# Designing a minibinder against a lamin tail domain-containing protein

The target, a lamin tail domain-containing protein from the Bacteroidota/Chlorobiota group (possibly one domain of it): MLLISLVLYGCSTADDAQRKFEDEAFREPSGFTKTDPSGNIMENDPDDWRIGPLFQGFVEISPAFPNPTTGELVTIEILVTGLQALNGLEVVRLDNRGNFRLLYLDDRIPLPTGLSTITFDPLLFADGGTISNARGLHRVFIFDNRRNLISYGDLKIE

The starting binder, 85 residues long: GIRRVREPSEDEFLRAFGEGIYLLYEDDEDPYDFNVFAAENQLLFRVERNGRIVLVVRLESPDGSLTEDEALDQLEKIIEMFRSL

The predicted pose of the binder on its target:
Amino acid sequence: MLLISLVLYGCSTADDAQRKFEDEAFREPSGFTKTDPSGNIMENDPDDWRIGPLFQGFVEISPAFPNPTTGELVTIEILVTGLQALNGLEVVRLDNRGNFRLLYLDDRIPLPTGLSTITFDPLLFADGGTISNARGLHRVFIFDNRRNLISYGDLKIE
Amino acid sequence: GIRRVREPSEDEFLRAFGEGIYLLYEDDEDPYDFNVFAAENQLLFRVERNGRIVLVVRLESPDGSLTEDEALDQLEKIIEMFRSL
């Protein structure tokens, strides 16, 4: 009786924490972590670029920089430190209709340890290809191959 | 569609990461240029539109596990991303 309860409790707690993290990620963005062109944090939003419970200790993600951007290329650095801990890496944004749009995919299973440096033109956030359509606050999501959320954060395009 | 434009020149190869592989592709339906450089410990992708950088991805692996086939597979995925934009 007691042993079975402890096992079920442990599994449920880990899944609950990940689900809560994912529920928070789909709430409307309200801020962002401000960074300069060198990646120095000027103003921290504690909700941004946190690592989901399933991935803590296996991956580190630096805040996007520069943030905000007025047209400068934006960089996200993703460091995999856990051996055989990540299966796939999918970086997406939400478009203005609420659909995911792919920014980058690495579908290796598992991802090797190492650094992934991903640098984008903010025009990739334009729905329709003009910079005026890219302006605003955009949430970037980083998933594994089974849509478990690794991290999320907000990019301001001005 | 996407096709290999040509083998890189010696100068293009030497500008890449030493003993790596440098490949040049173009999308004849869109003005994107796709470049991949693969070396033992690194994979670099660069996508340009009208001579300007749109995307750069650098993958660094300390164990040197990246192969030419893996580089080409990742290149195809990047091309498909831009075809779907």

All structures and binding effects described here were computed, and none was measured.

The site centred on the target's strands at L102–D106 and G114–F120. Binder strand 5 lay along the second of these, with V54, V56, R58 and E60 making backbone hydrogen bonds to target D121, T119, T117 and L115, respectively. From binder helix 2, I78 and M81 packed against target L102–Y104, and K77 formed a salt bridge with target D107. Each candidate carried one swap in the baseline, the best design up to that point.

## 1. L59N

The L59N swap was predicted to be strongly destabilizing for binding. Binder L59, on strand 5, had packed against target S116, and with asparagine no reliable bound arrangement emerged. A polar amide is costly to bury without hydrogen-bond partners, so this spot probably needed a nonpolar side chain.

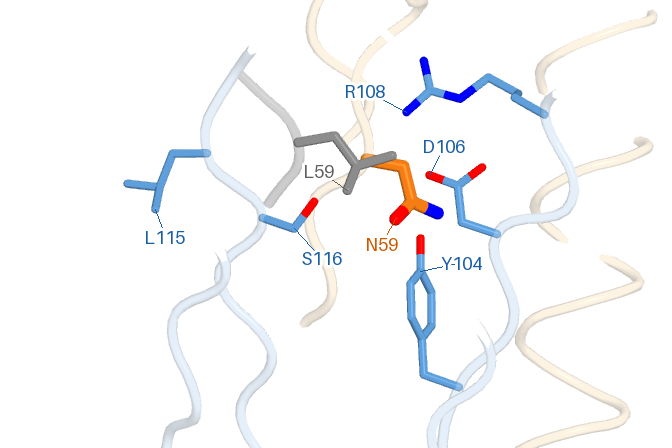
Binder swap L59N near target Y104, D106, R108, L115 and S116, with the old side chain gray, the new one orange and target residues blue. Only one of the repeated predictions is pictured each time, with dashes for its possible hydrogen bonds; a bond that most other predictions lack is treated as absent in the text.

## 2. F82N

F82N greatly weakened predicted binding. The binder's phenylalanine, on helix 2, had only grazed target L124, yet the candidate could not be placed with confidence. The ring may have mattered more for supporting the helix than for touching the target.

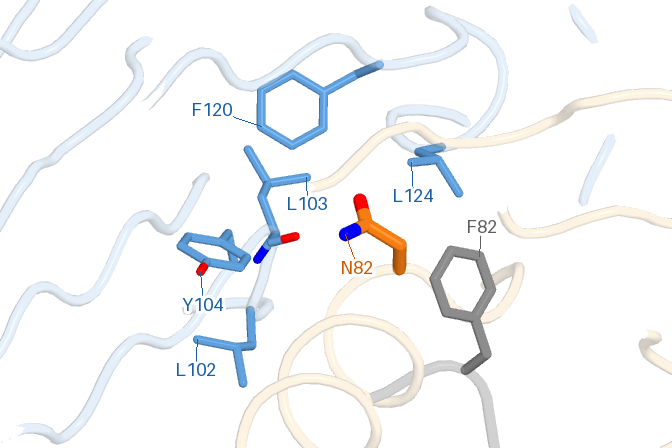
Binder swap F82N with target L102, L103, Y104, F120 and L124.

## 3. Q74I

The Q74I candidate's modelled affinity was far below the baseline's. Binder Q74, on helix 2, had lightly touched target Y104 through R108, and its replacement left the docking uncertain. Isoleucine cannot hydrogen-bond through its side chain, which probably suited this largely polar patch poorly.

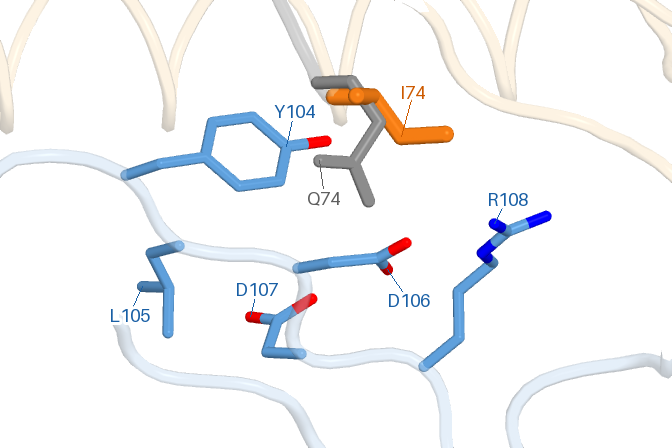
Binder swap Q74I beside target Y104, L105, D106, D107 and R108.

## 4. D27Y

With D27Y in the sequence, predicted affinity rose, and this candidate became the baseline. Neither residue at this position on binder strand 2 made steady contact with the target, and elsewhere binder M81 lost its packing against target Y104. The contacts did not explain the gain, though an indirect effect through the binder's fold was possible.

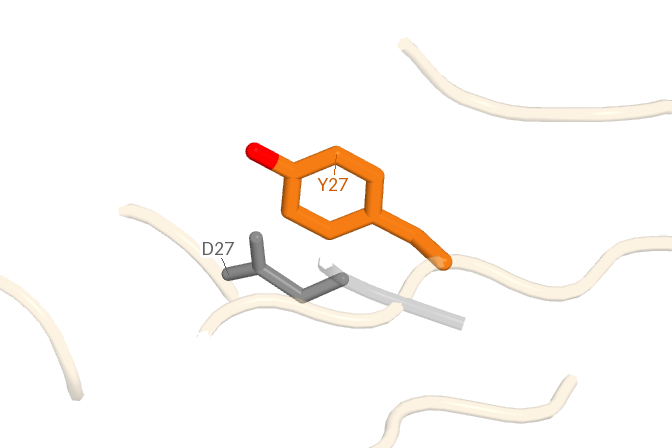
Binder swap D27Y, with no target residue near enough to draw.

## 5. I53F

On the D27Y baseline, I53F was computed to be highly destabilizing for binding. Binder I53, on strand 5, had packed against target loop residue L73, whereas phenylalanine gave no dependable complex. Both are hydrophobic, so the larger, flat ring may simply have been the wrong shape.

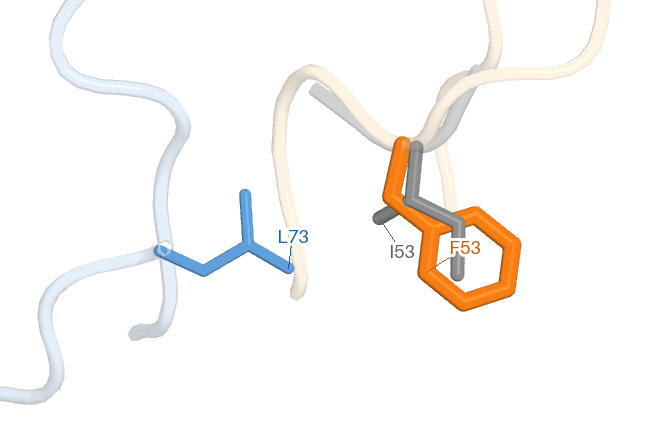
Binder swap I53F next to target L73.

## 6. V54K

V54K sharply weakened modelled binding. Binder V54 had packed against target D121 and shared a backbone hydrogen bond with it. Lysine might have paired with that aspartate, but no convincing binding position was found. Valine's branched side chain favors strand geometry and may have helped keep the backbones aligned.

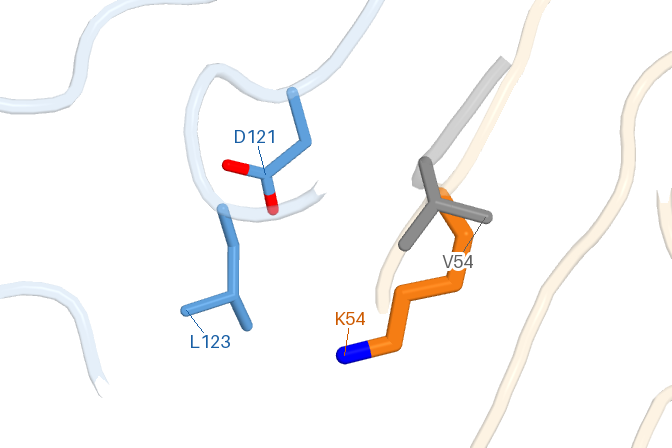
Binder swap V54K near target D121 and L123.

## 7. T67D

The T67D candidate's expected affinity fell well short of the baseline's. Binder T67 sat in the loop before helix 2 without lasting target contact, yet aspartate left the complex ill defined. The contacts offered no explanation.

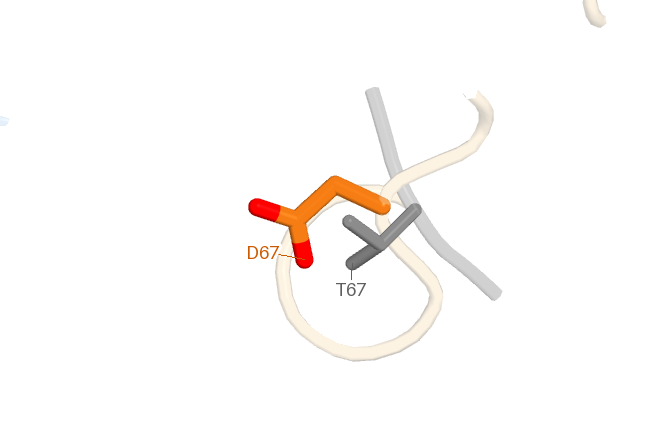
Binder swap T67D, with no target residue within drawing range.

## 8. F82L

With F82L in place, predicted affinity dropped steeply. Like asparagine, leucine gave no trustworthy complex in place of the binder ring that had brushed target L124. Since both polar and nonpolar replacements fared badly, the position probably needed phenylalanine's size or shape.

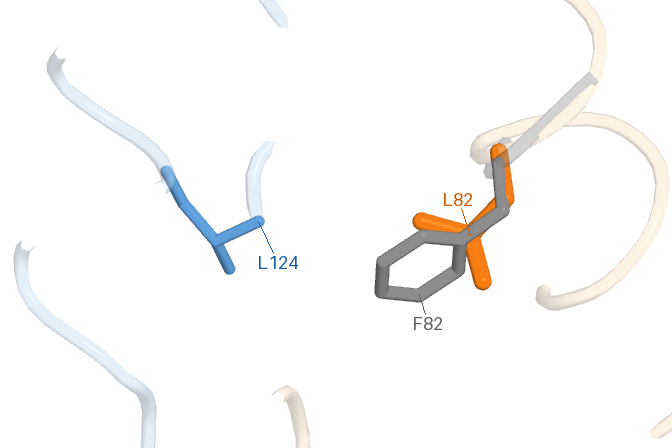
Binder swap F82L near target L124.

## 9. L55K

L55K was predicted to destabilize binding severely. Binder L55, on strand 5, had made glancing contacts with target L103, I118, T119 and F120, and the lysine candidate could not be docked reliably. These mostly hydrophobic neighbors would offer little compensation for burying a charge.

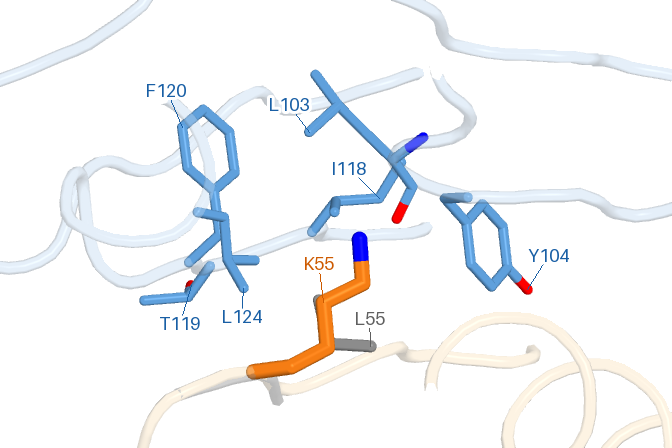
Binder swap L55K among target L103, Y104, I118, T119, F120 and L124.

## 10. P62L

P62L weakened computed binding by a wide margin. Binder P62, in the loop after strand 5, had just reached target T113 and G114, and with leucine the placement became doubtful. Proline restricts the backbone, so it may have held this turn in a useful shape.

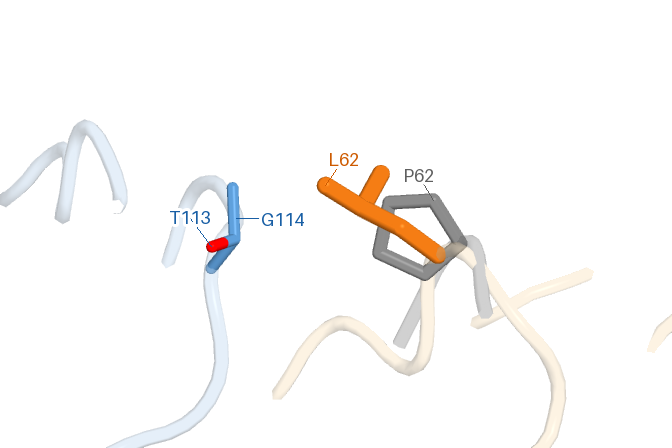
Binder swap P62L beside target T113 and G114.

## 11. R52H

The R52H candidate's predicted affinity was much lower than the baseline's. Binder R52, on strand 5, had formed a salt bridge with target D121, and histidine yielded no credible bound structure. Shorter and mostly uncharged at neutral pH, it probably could not replace that pairing.

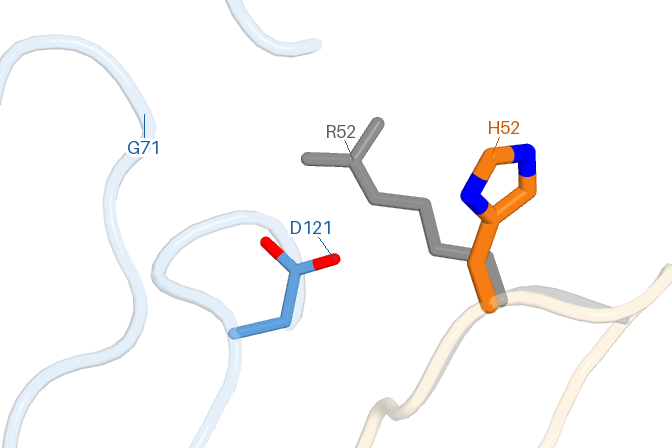
Binder swap R52H near target G71 and D121.

## 12. E70Y

Once E70Y was introduced, modelled affinity increased, and the swap joined D27Y in the baseline. Binder E70, on helix 2, had only skimmed target R108. Tyrosine packed against that arginine and hydrogen-bonded to target D106, while binder S61 gained a hydrogen bond to the backbone of target T113. The ring and hydroxyl plausibly served two neighbors at once, and removing a negative charge near D106 may also have helped.

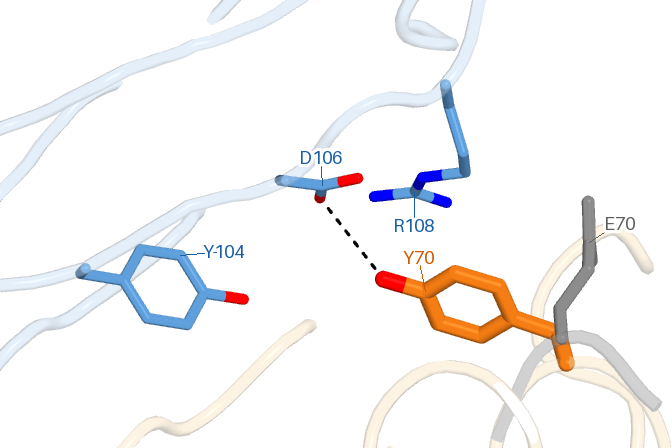
Binder swap E70Y with target Y104, D106 and R108.

## 13. L55T

Against the baseline carrying both tyrosines, L55T was computed to be strongly destabilizing for binding. Binder L55 had lightly touched target L103 and I118–F120. Threonine hydrogen-bonded to the backbone of target L103 and packed against L103 and L124, but the binder sat differently, so these contacts were not additions to the old interface. Together with L55K, this suggested that the original arrangement relied on leucine's nonpolar bulk.

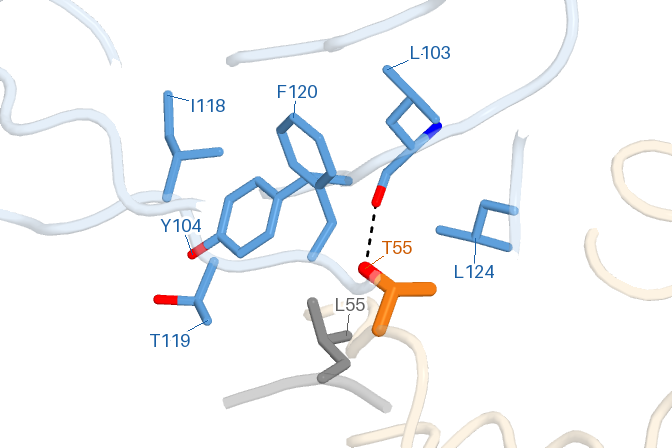
Binder swap L55T among target L103, Y104, I118, T119, F120 and L124.

## 14. L66R

L66R markedly weakened predicted binding. Binder loop residue L66 had sat at the fringe of target R108, and arginine left no well-defined complex. Repulsion between the two positive charges was one possible cause, and lost packing within the binder was another.

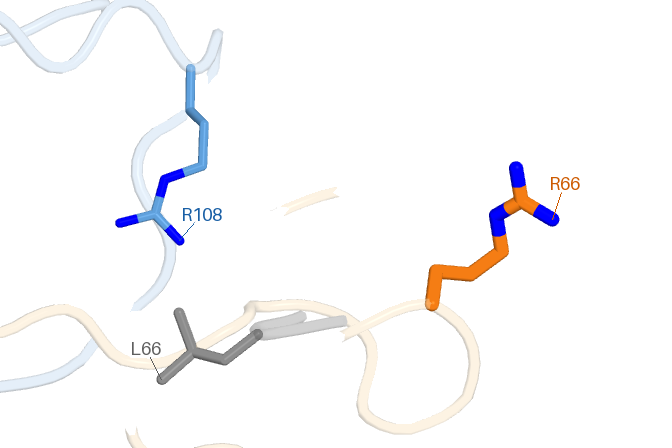
Binder swap L66R near target R108.

## 15. R58K

The R58K candidate's modelled affinity was about the same as the baseline's, and the swap was not kept. Both residues, on binder strand 5, made the same backbone hydrogen bond with target T117. The tolerance probably reflected a main-chain contact and a replacement that was still long and positive.

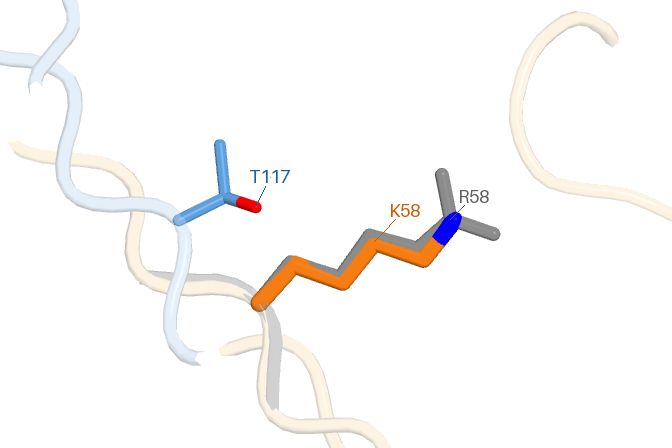
Binder swap R58K opposite target T117.

## 16. E60K

With E60K in the sequence, expected affinity was far lower. Binder E60 had packed against target L115 and made a backbone hydrogen bond with it, but the lysine candidate had no reliable placement. Lysine could in principle do both, so the contacts left the loss unexplained, although the charge reversal may have contributed.

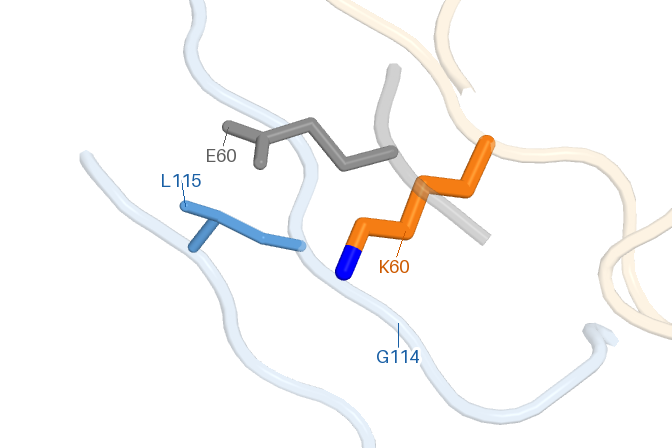
Binder swap E60K beside target G114 and L115.

## What this target wants from a binder

The best design was candidate 12, carrying D27Y and E70Y: GIRRVREPSEDEFLRAFGEGIYLLYEYDEDPYDFNVFAAENQLLFRVERNGRIVLVVRLESPDGSLTEDYALDQLEKIIEMFRSL

Its interface was modelled with confidence, and its predicted binding was far better than the starting binder's.

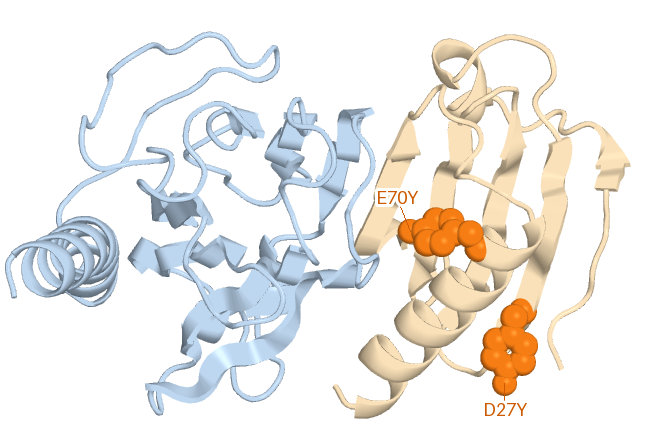
The whole final complex, with the target pale blue, the binder pale orange and the side chains changed from the start as orange spheres.

The predictions favor a binder strand whose backbone pairs with target L115, T117, T119 and D121. Along that binder strand, they favor arginine at 52 for target D121, branched nonpolar residues at 53 and 54, leucine at 55 and 59, and glutamate at 60. Position 58 accepts arginine or lysine.

On binder helix 2, they favor side chains that complement the target's polar patch: Y70 for D106 and R108, Q74 for hydrogen bonds to Y104 and the L105 backbone, and K77 for D107. Binder M81 covers target L102 and L103, although neither it nor K77 was varied.

The predictions argue against polar replacements for the strand's leucines, a bulky ring at 53, and lysine at 54 or 60. They also favor keeping binder Y27, P62, L66, T67 and F82, even though these residues made little or no contact with the target.